The target was an LD-carboxypeptidase from Weeksellaceae, possibly a single domain of it, with the sequence: MIFNLLEGKDIQHTLKPHSLNRKGKAKGRLVGGNLALIYALLGTRYSFDFKDNILFIEEIGESFYALDRMLMSLEMAGAFKKIAGLVVGGMINMGKEKDNKDYEFSFDNFAYELIYNRIERYNFPVIFGF

The starting binder was a nanobody (VHH) of 125 residues: DVQLVESGGGLVQPGGSLRLSCAASGRSISNDDLGWFRQAPGKAREFVVAITRFGSTHDAVSLEGRFTISRDNAKNTVYLQINSLRPEDTAVYYCASGRPLIYPLLLRAEPWDYWGQGTLVTVSS

Structure prediction before any mutation:
Amino acid sequence: MIFNLLEGKDIQHTLKPHSLNRKGKAKGRLVGGNLALIYALLGTRYSFDFKDNILFIEEIGESFYALDRMLMSLEMAGAFKKIAGLVVGGMINMGKEKDNKDYEFSFDNFAYELIYNRIERYNFPVIFGF
Amino acid sequence: DVQLVESGGGLVQPGGSLRLSCAASGRSISNDDLGWFRQAPGKAREFVVAITRFGSTHDAVSLEGRFTISRDNAKNTVYLQINSLRPEDTAVYYCASGRPLIYPLLLRAEPWDYWGQGTLVTVSS
């Protein structure tokens, strides 16, 4: 599977297959980074420019509640209607409830699936594990 | 109409093993999340284990890994392997299918769309 990421230039990458990847081609600037930062800037004059660009997101150490809230906020802001493609980087140490060892899940196994569930209804190409 | 039918329950000795089956009809489970719950007499229904439509599995930590879910989409069937059975595992076991959308919702009964009638597992004391 080939997914082209552009920052003012045509770039072609051969990427590791991920079962959740969604095929397609996208062209645009690479924007984004840490999901919490993208989320914090929504609705401000510093908000990321989503329109026709490729969004990159990553996180470290966020609960599943926080991840889902940030994704919902991006959706409500119209980001997933505007972007040309999505690249999901590392989702590391996700989903643990740090103050209770009796919690029943490690969220790391679900982080990519949670993202996919949120964006599944849109049509843009998606790469996981970048 | 969608039906889930559990089978394989019965009387077992402590330390034994049991495999439950849940056969689905009326819809394909291949795009569903699947789960097992149980309810002991006088207790609330509790989460046991789930497998997502993508194949990720999660179990209740308190059950110490003794419960393993698997799915066979070609047979439209979900399984529960129970090992090292204990008297406190005595309960009616229910399979469920659906698409609970948020991680905490896998643990709760409300967001699951379809349920079986249950199969009784009794572990002798």
């Amino acid at each position: 599977m080939i997914f082209n990421l552009l920052e003012g230039k045509d770039i072609q990458h051969t990427l590791k297959p991920h079962s959740l990847n969604r095929k397609g081609k996208a062209k645009g600037r690479l924007v984004g980074g840490n999901l919490a930062l993208i989320y914090a800037l929504l609705g401000t004059r510093y908000s990321f420019d989503f329109k026709d660009n490729i969004l990159f997101i990553e996180e470290i150490g966020e609960s599943f509640y926080a991840l889902d809230r940030m994704l919902m906020s991006l959706e409500m802001a119209g980001a997933f209607k505007k972007i040309a493609g999505l690249v999901v980087g590392g989702m590391i140490n996700m989903g643990k409830e740090k103050d209770n060892k009796d919690y029943e899940f490690s969220f790391d196994n679900f982080a990519y699936e949670l993202i996919y569930n949120r964006i599944e209804r849109y049509n843009f190409p998606v790469i996981f594990g970048f | 109409d969608v039906q889930l039918v559990e089978s394989g329950g019965g009387l077992v000795q402590p330390g034994g093993s049991l495999r439950l089956s849940c056969a689905a009809s009326g819809r394909s489970i291949s795009n569903d999340d699947l789960g097992w719950f149980r309810q002991a007499p006088g207790k609330a229904r509790e989460f046991v284990v789930a497998i997502t439509r993508f194949g990720s599995t999660h179990d209740a930590v308190s059950l110490e890994g003794r419960f393993t879910i698997s799915r066979d989409n070609a047979k439209n069937t979900v399984y529960l392997q129970i090992n090292s059975l204990r008297p406190e595992d005595t309960a009616v076991y229910y399979c469920a299918s659906g698409r609970p959308l948020i991680y905490p919702l896998l643990l709760r009964a409300e967001p699951w769309d379809y349920w079986g009638q249950g199969t009784l597992v009794t572990v002798s004391s």

The site was largely helical. It offered aromatic side chains, including target Phe64, Phe110 and Tyr116, alongside the polar Glu113, Asn117 and Glu120 and a loop running from Tyr103 to Ser106. In the starting design, the binder's CDR2 loop met the stretch from target Phe110 to Glu120, while CDR3 lay mainly against the phenylalanines. Residues are numbered sequentially along each chain, not by an antibody convention. Nothing was tested at the bench, so all structures and effects on binding described here are computed predictions.

The first variant changed binder His58 to Val, in CDR2, and was computed to be favorable. Histidine had rested against target Phe105 and Phe110, whereas valine lay against target Tyr103 and Phe105. A compact aliphatic group probably suited these loop aromatics better than the polar imidazole ring did, even though binder Leu107 lost its contact with target Phe105. This variant became the running best.

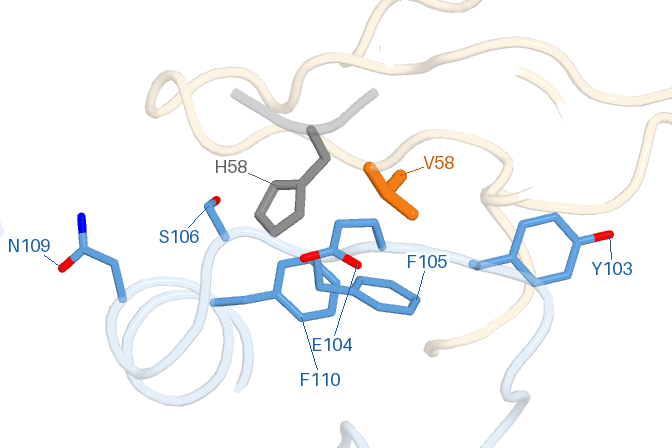
Binder His58 to Val, with the old side chain in gray, the new one in orange, and target residues including Tyr103, Phe105 and Phe110 in blue. Each close-up shows one of several predicted models, with close polar atoms joined by dashes; the text goes by what most predictions agree on, which may be fewer bonds.

Changing binder Arg53 to His together with Phe54 to Tyr had a strongly negative predicted effect, and the pair was discarded. In CDR2, Arg53 had formed a hydrogen bond to target Asn117 and a salt bridge with Glu120, while Phe54 had nestled against target Leu20, Glu113 and Tyr116. The variant could not be placed reliably on the target. Histidine is shorter than arginine and mostly uncharged, and tyrosine adds a polar hydroxyl, so either could have been responsible.

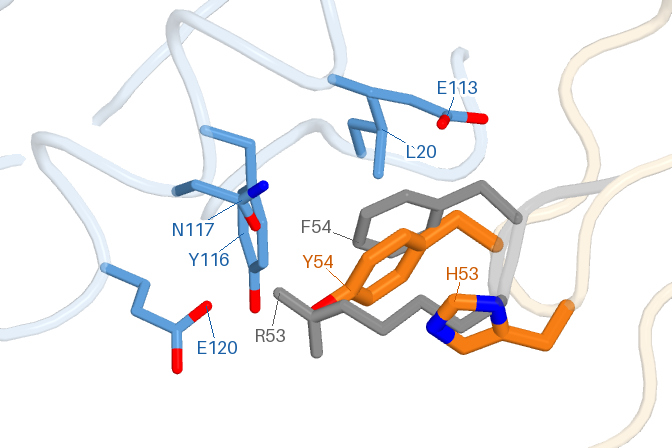
Binder Arg53 to His and Phe54 to Tyr, with target Leu20, Glu113, Tyr116, Asn117 and Glu120.

In CDR3, the substitution of binder Tyr103 to Lys was computed to be neutral and was not kept. The tyrosine had contacted target Phe64, Asp99, Phe105 and Phe110 in the running best, with a hydrogen bond to Asp99. Lysine only grazed target Asp68. The contacts did not explain why so much packing could be given up at so little cost.

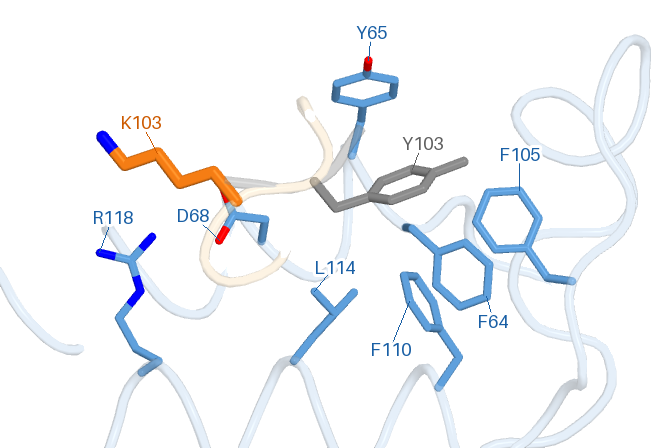
Binder Tyr103 to Lys, with target residues including Phe64, Asp68, Phe105 and Phe110.

The next variant combined binder Ser56 to Thr with Tyr103 to Phe, and the predicted effect was positive. Threonine preserved the serine's hydrogen bond to target Glu113 and, with its extra methyl group, also reached Phe110. Phenylalanine gave up the hydrogen bond to target Asp99 but stayed against Phe64, Phe105 and Phe110 and met Asn100. Elsewhere, binder Pro100 gained contact with target Asn117 and binder Ile102 with target Tyr65, while binder Arg99 lost its salt bridge to target Glu120. Better nonpolar packing was a plausible cause, although neither substitution could be credited alone. Both entered the running best.

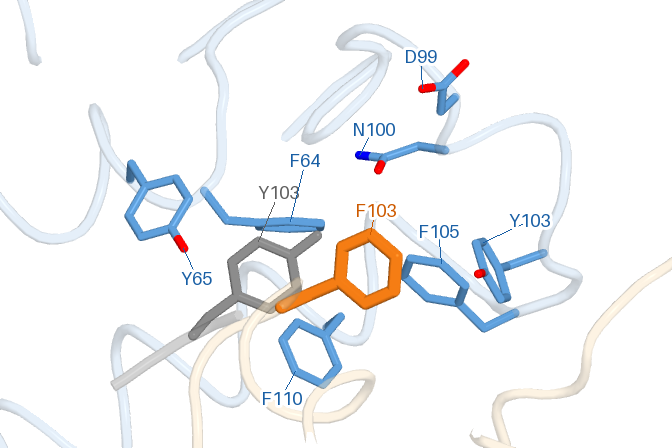
Binder Tyr103 to Phe, with target residues including Phe64, Asp99, Asn100, Phe105 and Phe110.

Binder Pro100 to Gln made essentially no predicted difference, so proline stayed. Both side chains lay against target Asn117, suggesting that this CDR3 position did not require proline's rigid ring. Contacts between binder Val61 and target Glu104, and between binder Ile102 and target Tyr65, disappeared without an evident penalty.

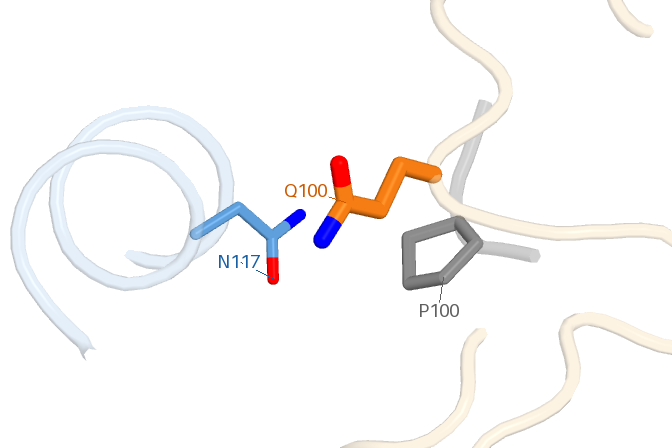
Binder Pro100 to Gln, beside target Asn117.

When binder Thr56 to Ile was paired with Pro104 to Ser, the computed effect was again neutral, and neither was retained. Isoleucine could not hydrogen-bond to target Glu113, but it pressed against that residue, Asn109 and Phe110. In CDR3, serine lost the proline's contact with target Tyr65 and found no stable partner. Broader packing at binder position 56 may have offset the losses.

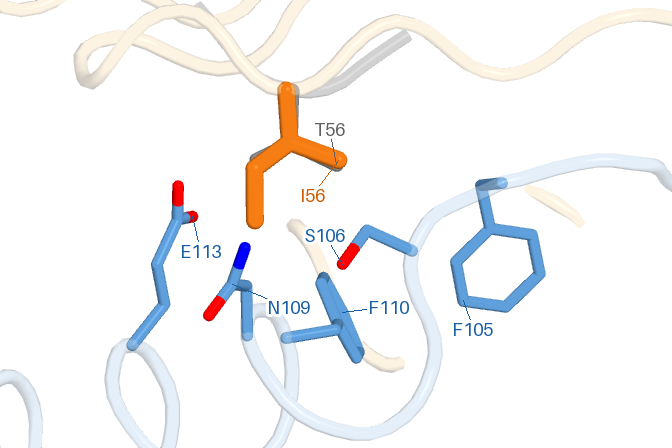
Binder Thr56 to Ile, with target residues including Asn109, Phe110 and Glu113.

The CDR3 substitutions Leu101 to Asp and Leu107 to Glu were together computed to be unfavorable. Binder Leu101 had made no lasting contact, and aspartate merely brushed target Asn117. Glutamate replaced the packing of binder Leu107 against target Tyr103 with a hydrogen bond. The backbone of binder Thr57 gained hydrogen bonding to target Ser106, but binder Ala60, Pro100 and Ile102 all lost packing. Carboxylates are costly to strip of water and may have been poorly suited to an already acidic site. Both leucines remained.

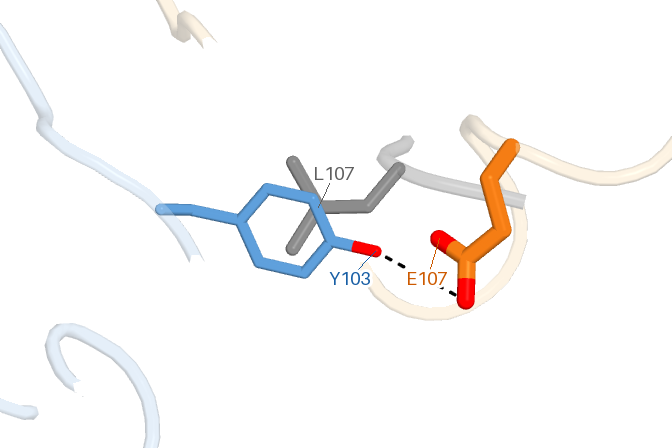
Binder Leu107 to Glu, beside target Tyr103.

For binder Phe54 to Val, the predicted effect was strongly negative. Valine still touched target Leu20 and Glu113 but no longer reached Tyr116. Binder Leu106 also lost target Phe110, while binder Ile102 gained target Phe64. Because this substitution was made alone, it identified position 54 as sensitive, probably because a small branched group could not cover the surface that the phenyl ring had. Phenylalanine was retained.

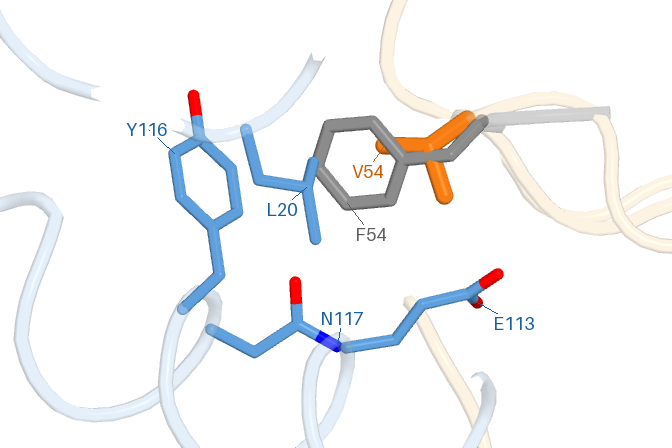
Binder Phe54 to Val, with target Leu20, Glu113, Tyr116 and Asn117.

A variant carrying binder Phe54 to Tyr and Phe103 to Thr was computed to be highly unfavorable and was set aside. It altered both the ring facing target Leu20, Glu113 and Tyr116 and the ring among target Phe64, Phe105 and Phe110, and no dependable binding arrangement emerged. Tyr54 had now appeared in two severe setbacks, whereas binder position 103 had tolerated lysine. That cast suspicion on the added hydroxyl without isolating its effect.

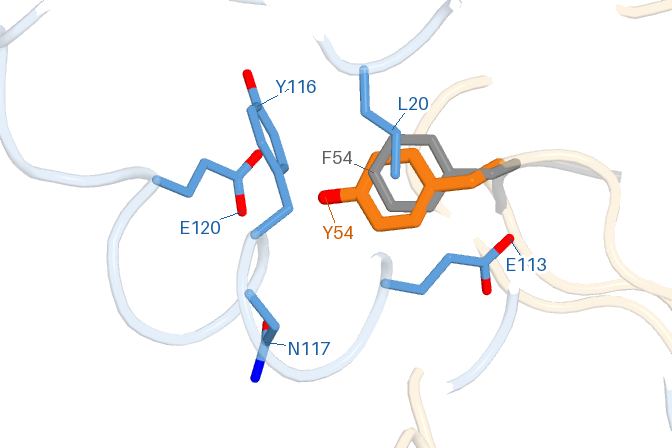
Binder Phe54 to Tyr, with target residues including Leu20, Glu113 and Tyr116.

Binder Arg53 to Asn, made with Leu101 to Phe, also had a large negative predicted effect and was not carried forward. The geometry of the complex was too uncertain for new contacts to be read. Asparagine lacks the charge with which arginine had paired with target Glu120, while phenylalanine added bulk where leucine had no stable target partner. Loss of the salt bridge was a reasonable but unproven explanation.

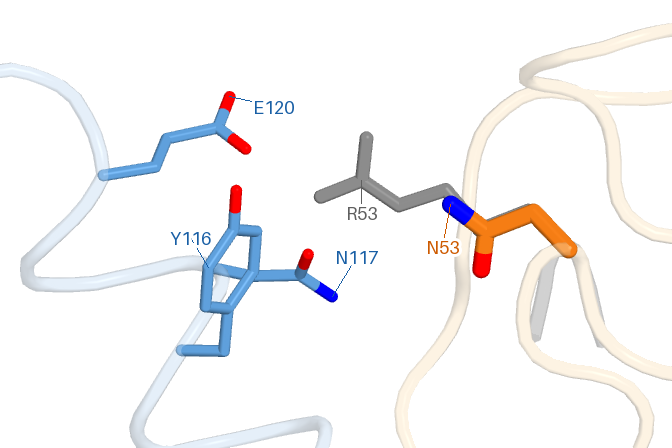
Binder Arg53 to Asn, with target Tyr116, Asn117 and Glu120.

The single substitution of binder Pro104 to Leu was computed to be unfavorable. Proline had leaned on target Tyr65, but leucine made no persistent contact. Nearby, binder Ile102 came away from target Tyr65 and Leu114, and binder Pro100 from target Asn117. Hydrogen bonding from binder Thr57 to target Ser106 and a restored salt bridge from binder Arg99 to target Glu120 did not compensate. Since serine had been tolerated here in a paired variant, leucine's bulk may have mattered more than the loss of proline. The running best was unchanged.

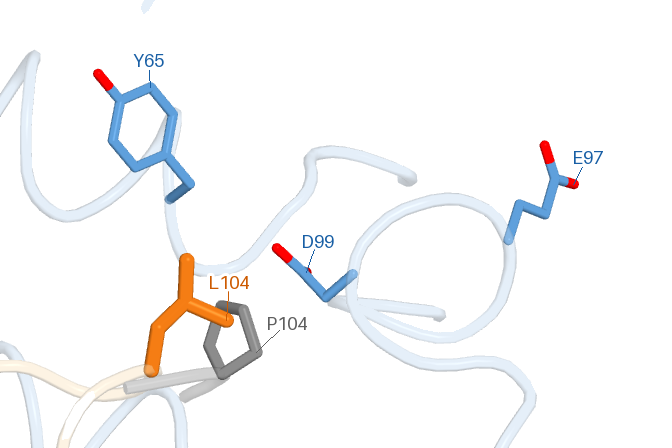
Binder Pro104 to Leu, with target Tyr65, Glu97 and Asp99.

Changing binder Val58 to Trp had a negative predicted effect, and valine stayed. Tryptophan contacted target Phe105 and Phe110, as the original histidine had, and gave up target Tyr103. CDR3 also lost packing against target Tyr65 and Asn117. Both ring-bearing side chains thus fared worse than valine, which suggested that an aliphatic fit against the target loop counted for more than size.

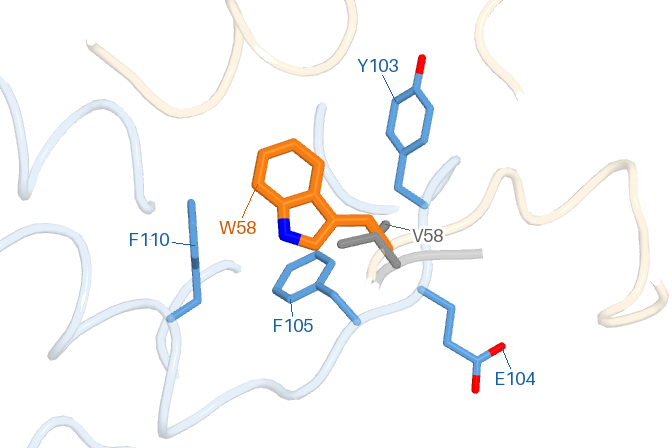
Binder Val58 to Trp, with target Tyr103, Glu104, Phe105 and Phe110.

Binder Leu105 to Val was computed to be neutral and was not adopted. This CDR3 leucine had only skimmed target Tyr65, so there was probably little to lose when valine made no regular contact. Binder Arg99 regained its salt bridge with target Glu120, and binder Pro100 parted from target Asn117.

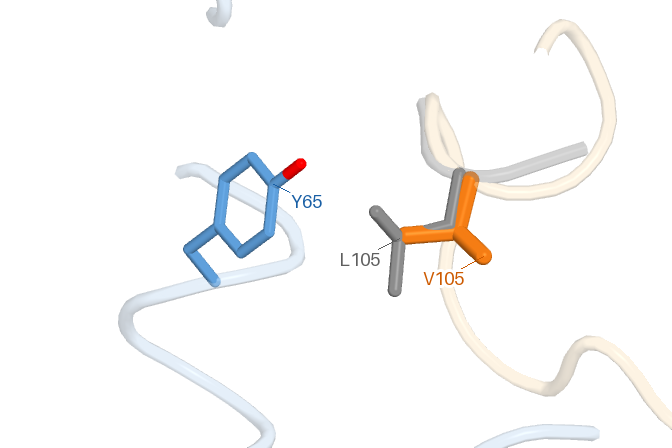
Binder Leu105 to Val, beside target Tyr65.

With binder Phe54 to Trp and Ile102 to Glu together, the predicted effect was strongly negative, and both were rejected. No trustworthy placement of the binder was found. The larger indole may have crowded the space beside target Leu20 and Tyr116. Equally, binder Ile102 had lain against target Tyr65, Asp68 and Leu114, a partly hydrophobic, partly acidic setting unlikely to welcome glutamate.

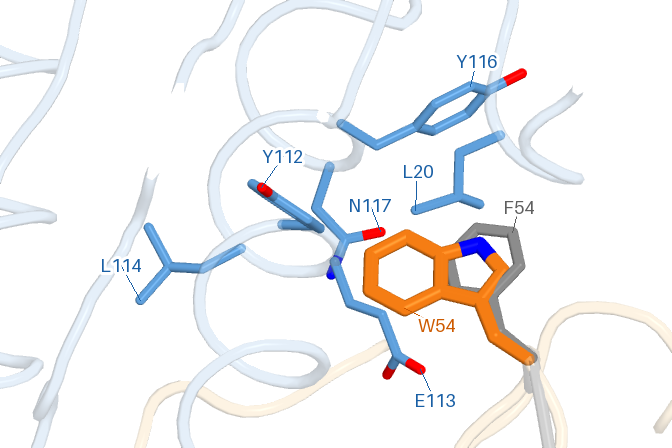
Binder Phe54 to Trp, superimposed on the earlier design's pose, with target residues including Leu20, Glu113 and Tyr116.

The combination of binder Phe54 to Leu and Leu107 to Phe was computed to be unfavorable and was dropped. Leucine kept the contacts with target Leu20, Glu113 and Tyr116, and the new phenylalanine still met target Tyr103. Binder Thr56 gained a backbone hydrogen bond to target Glu113, while binder Pro100 lost target Asn117. These modest shifts did not clearly account for the outcome, although leucine may have touched the same partners less snugly than a flat ring.

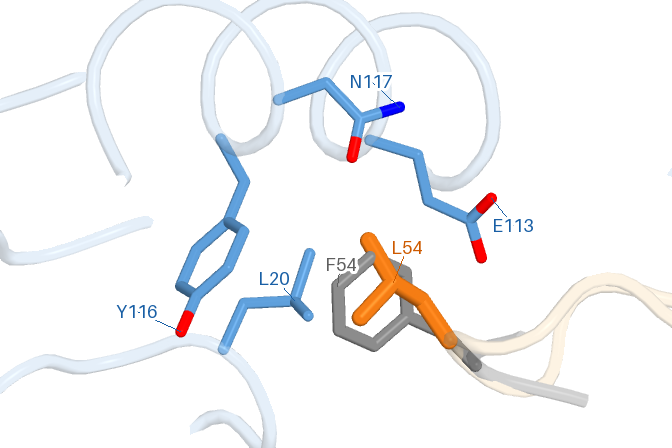
Binder Phe54 to Leu, with target Leu20, Glu113, Tyr116 and Asn117.

Reversing a charge in CDR2, binder Asp59 to Lys, left the prediction about the same, and aspartate was kept. Either residue formed a hydrogen bond from its own backbone to that of target Glu104. Such a bond uses no side-chain atoms, which probably explained the tolerance. The contact between binder Pro100 and target Asn117 again lapsed without apparent cost.

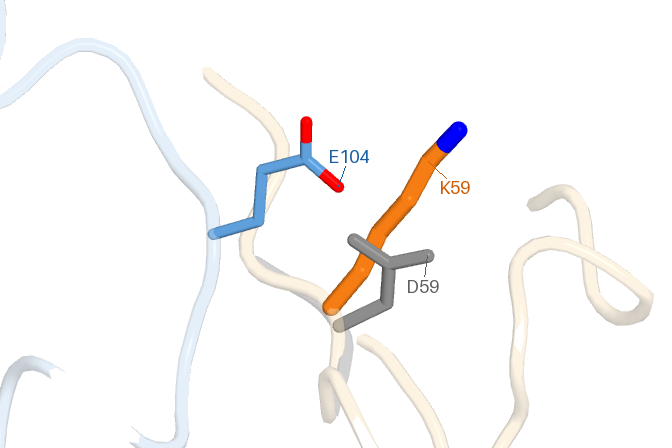
Binder Asp59 to Lys, beside target Glu104.

Binder Val58 to Leu was combined with Pro100 to Gln, and the predicted effect was positive. Leucine held the valine's place against target Tyr103 and Phe105, and glutamine stayed beside target Asn117. Binder Thr56 gained packing against target Phe105 and a hydrogen bond to Asn109. Binder Ile102 exchanged target Tyr65 for Phe64, while binder Phe103 and Leu106 lost target Phe110. Gln100 alone had been neutral on the same background, so the gain probably came from the longer aliphatic side chain at position 58, by itself or in concert with glutamine. Both substitutions were kept.

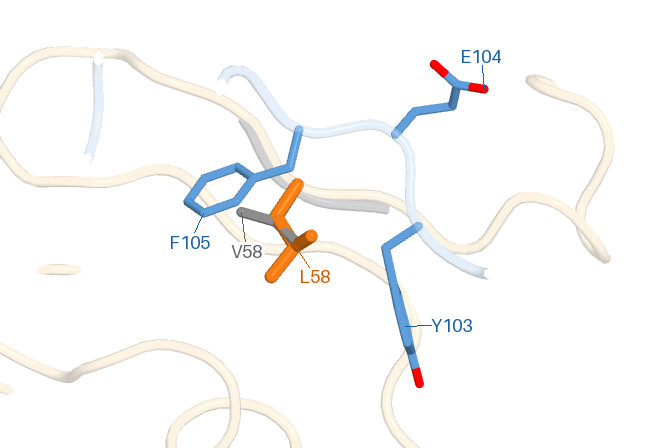
Binder Val58 to Leu, with target Tyr103, Glu104 and Phe105.

This variant was the best overall and was computed to be far more favorable than the starting design, from which it differed by Ser56 to Thr, His58 to Leu, Pro100 to Gln and Tyr103 to Phe. Its interface was predicted with confidence.

Its sequence was: DVQLVESGGGLVQPGGSLRLSCAASGRSISNDDLGWFRQAPGKAREFVVAITRFGTTLDAVSLEGRFTISRDNAKNTVYLQINSLRPEDTAVYYCASGRQLIFPLLLRAEPWDYWGQGTLVTVSS

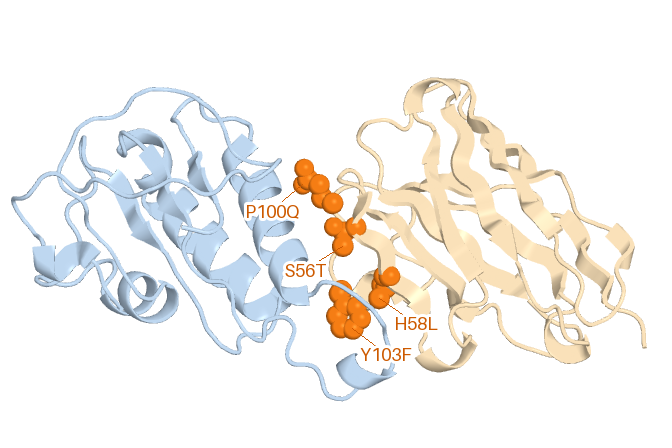
The whole final complex, with the target in pale blue, the binder in pale orange, and the side chains that differ from the start as orange spheres.

Taken together, the predictions favored a binder whose CDR2 spanned the target's helix and adjoining loop. They preferred phenylalanine at binder position 54, against target Leu20, Glu113 and Tyr116, and an aliphatic residue, leucine or valine, at position 58, against target Tyr103 and Phe105. Polar contacts surrounded this packing: binder Arg53 reached target Asn117 and Glu120, and binder Thr52 and Thr56 hydrogen-bonded to target Glu113. The backbones of binder Asp59 and Val61 paired with those of target Glu104 and Asp102, respectively. In CDR3, the favored design placed hydrophobic Ile102 against target Phe64, Asp68 and Leu114, and its Phe103 and Leu107 against the target's aromatic residues, although a ring at binder position 103 did not appear essential. Binder positions 59, 100 and 105 tolerated the alternatives tried.

The clearest things to avoid, according to the predictions, were a side chain as small as valine at binder position 54, a bulky ring at 58 and leucine at 104. Paired substitutions argued less directly against other replacements of binder Phe54, removal of Arg53, and acidic side chains in place of the hydrophobic residues of CDR3.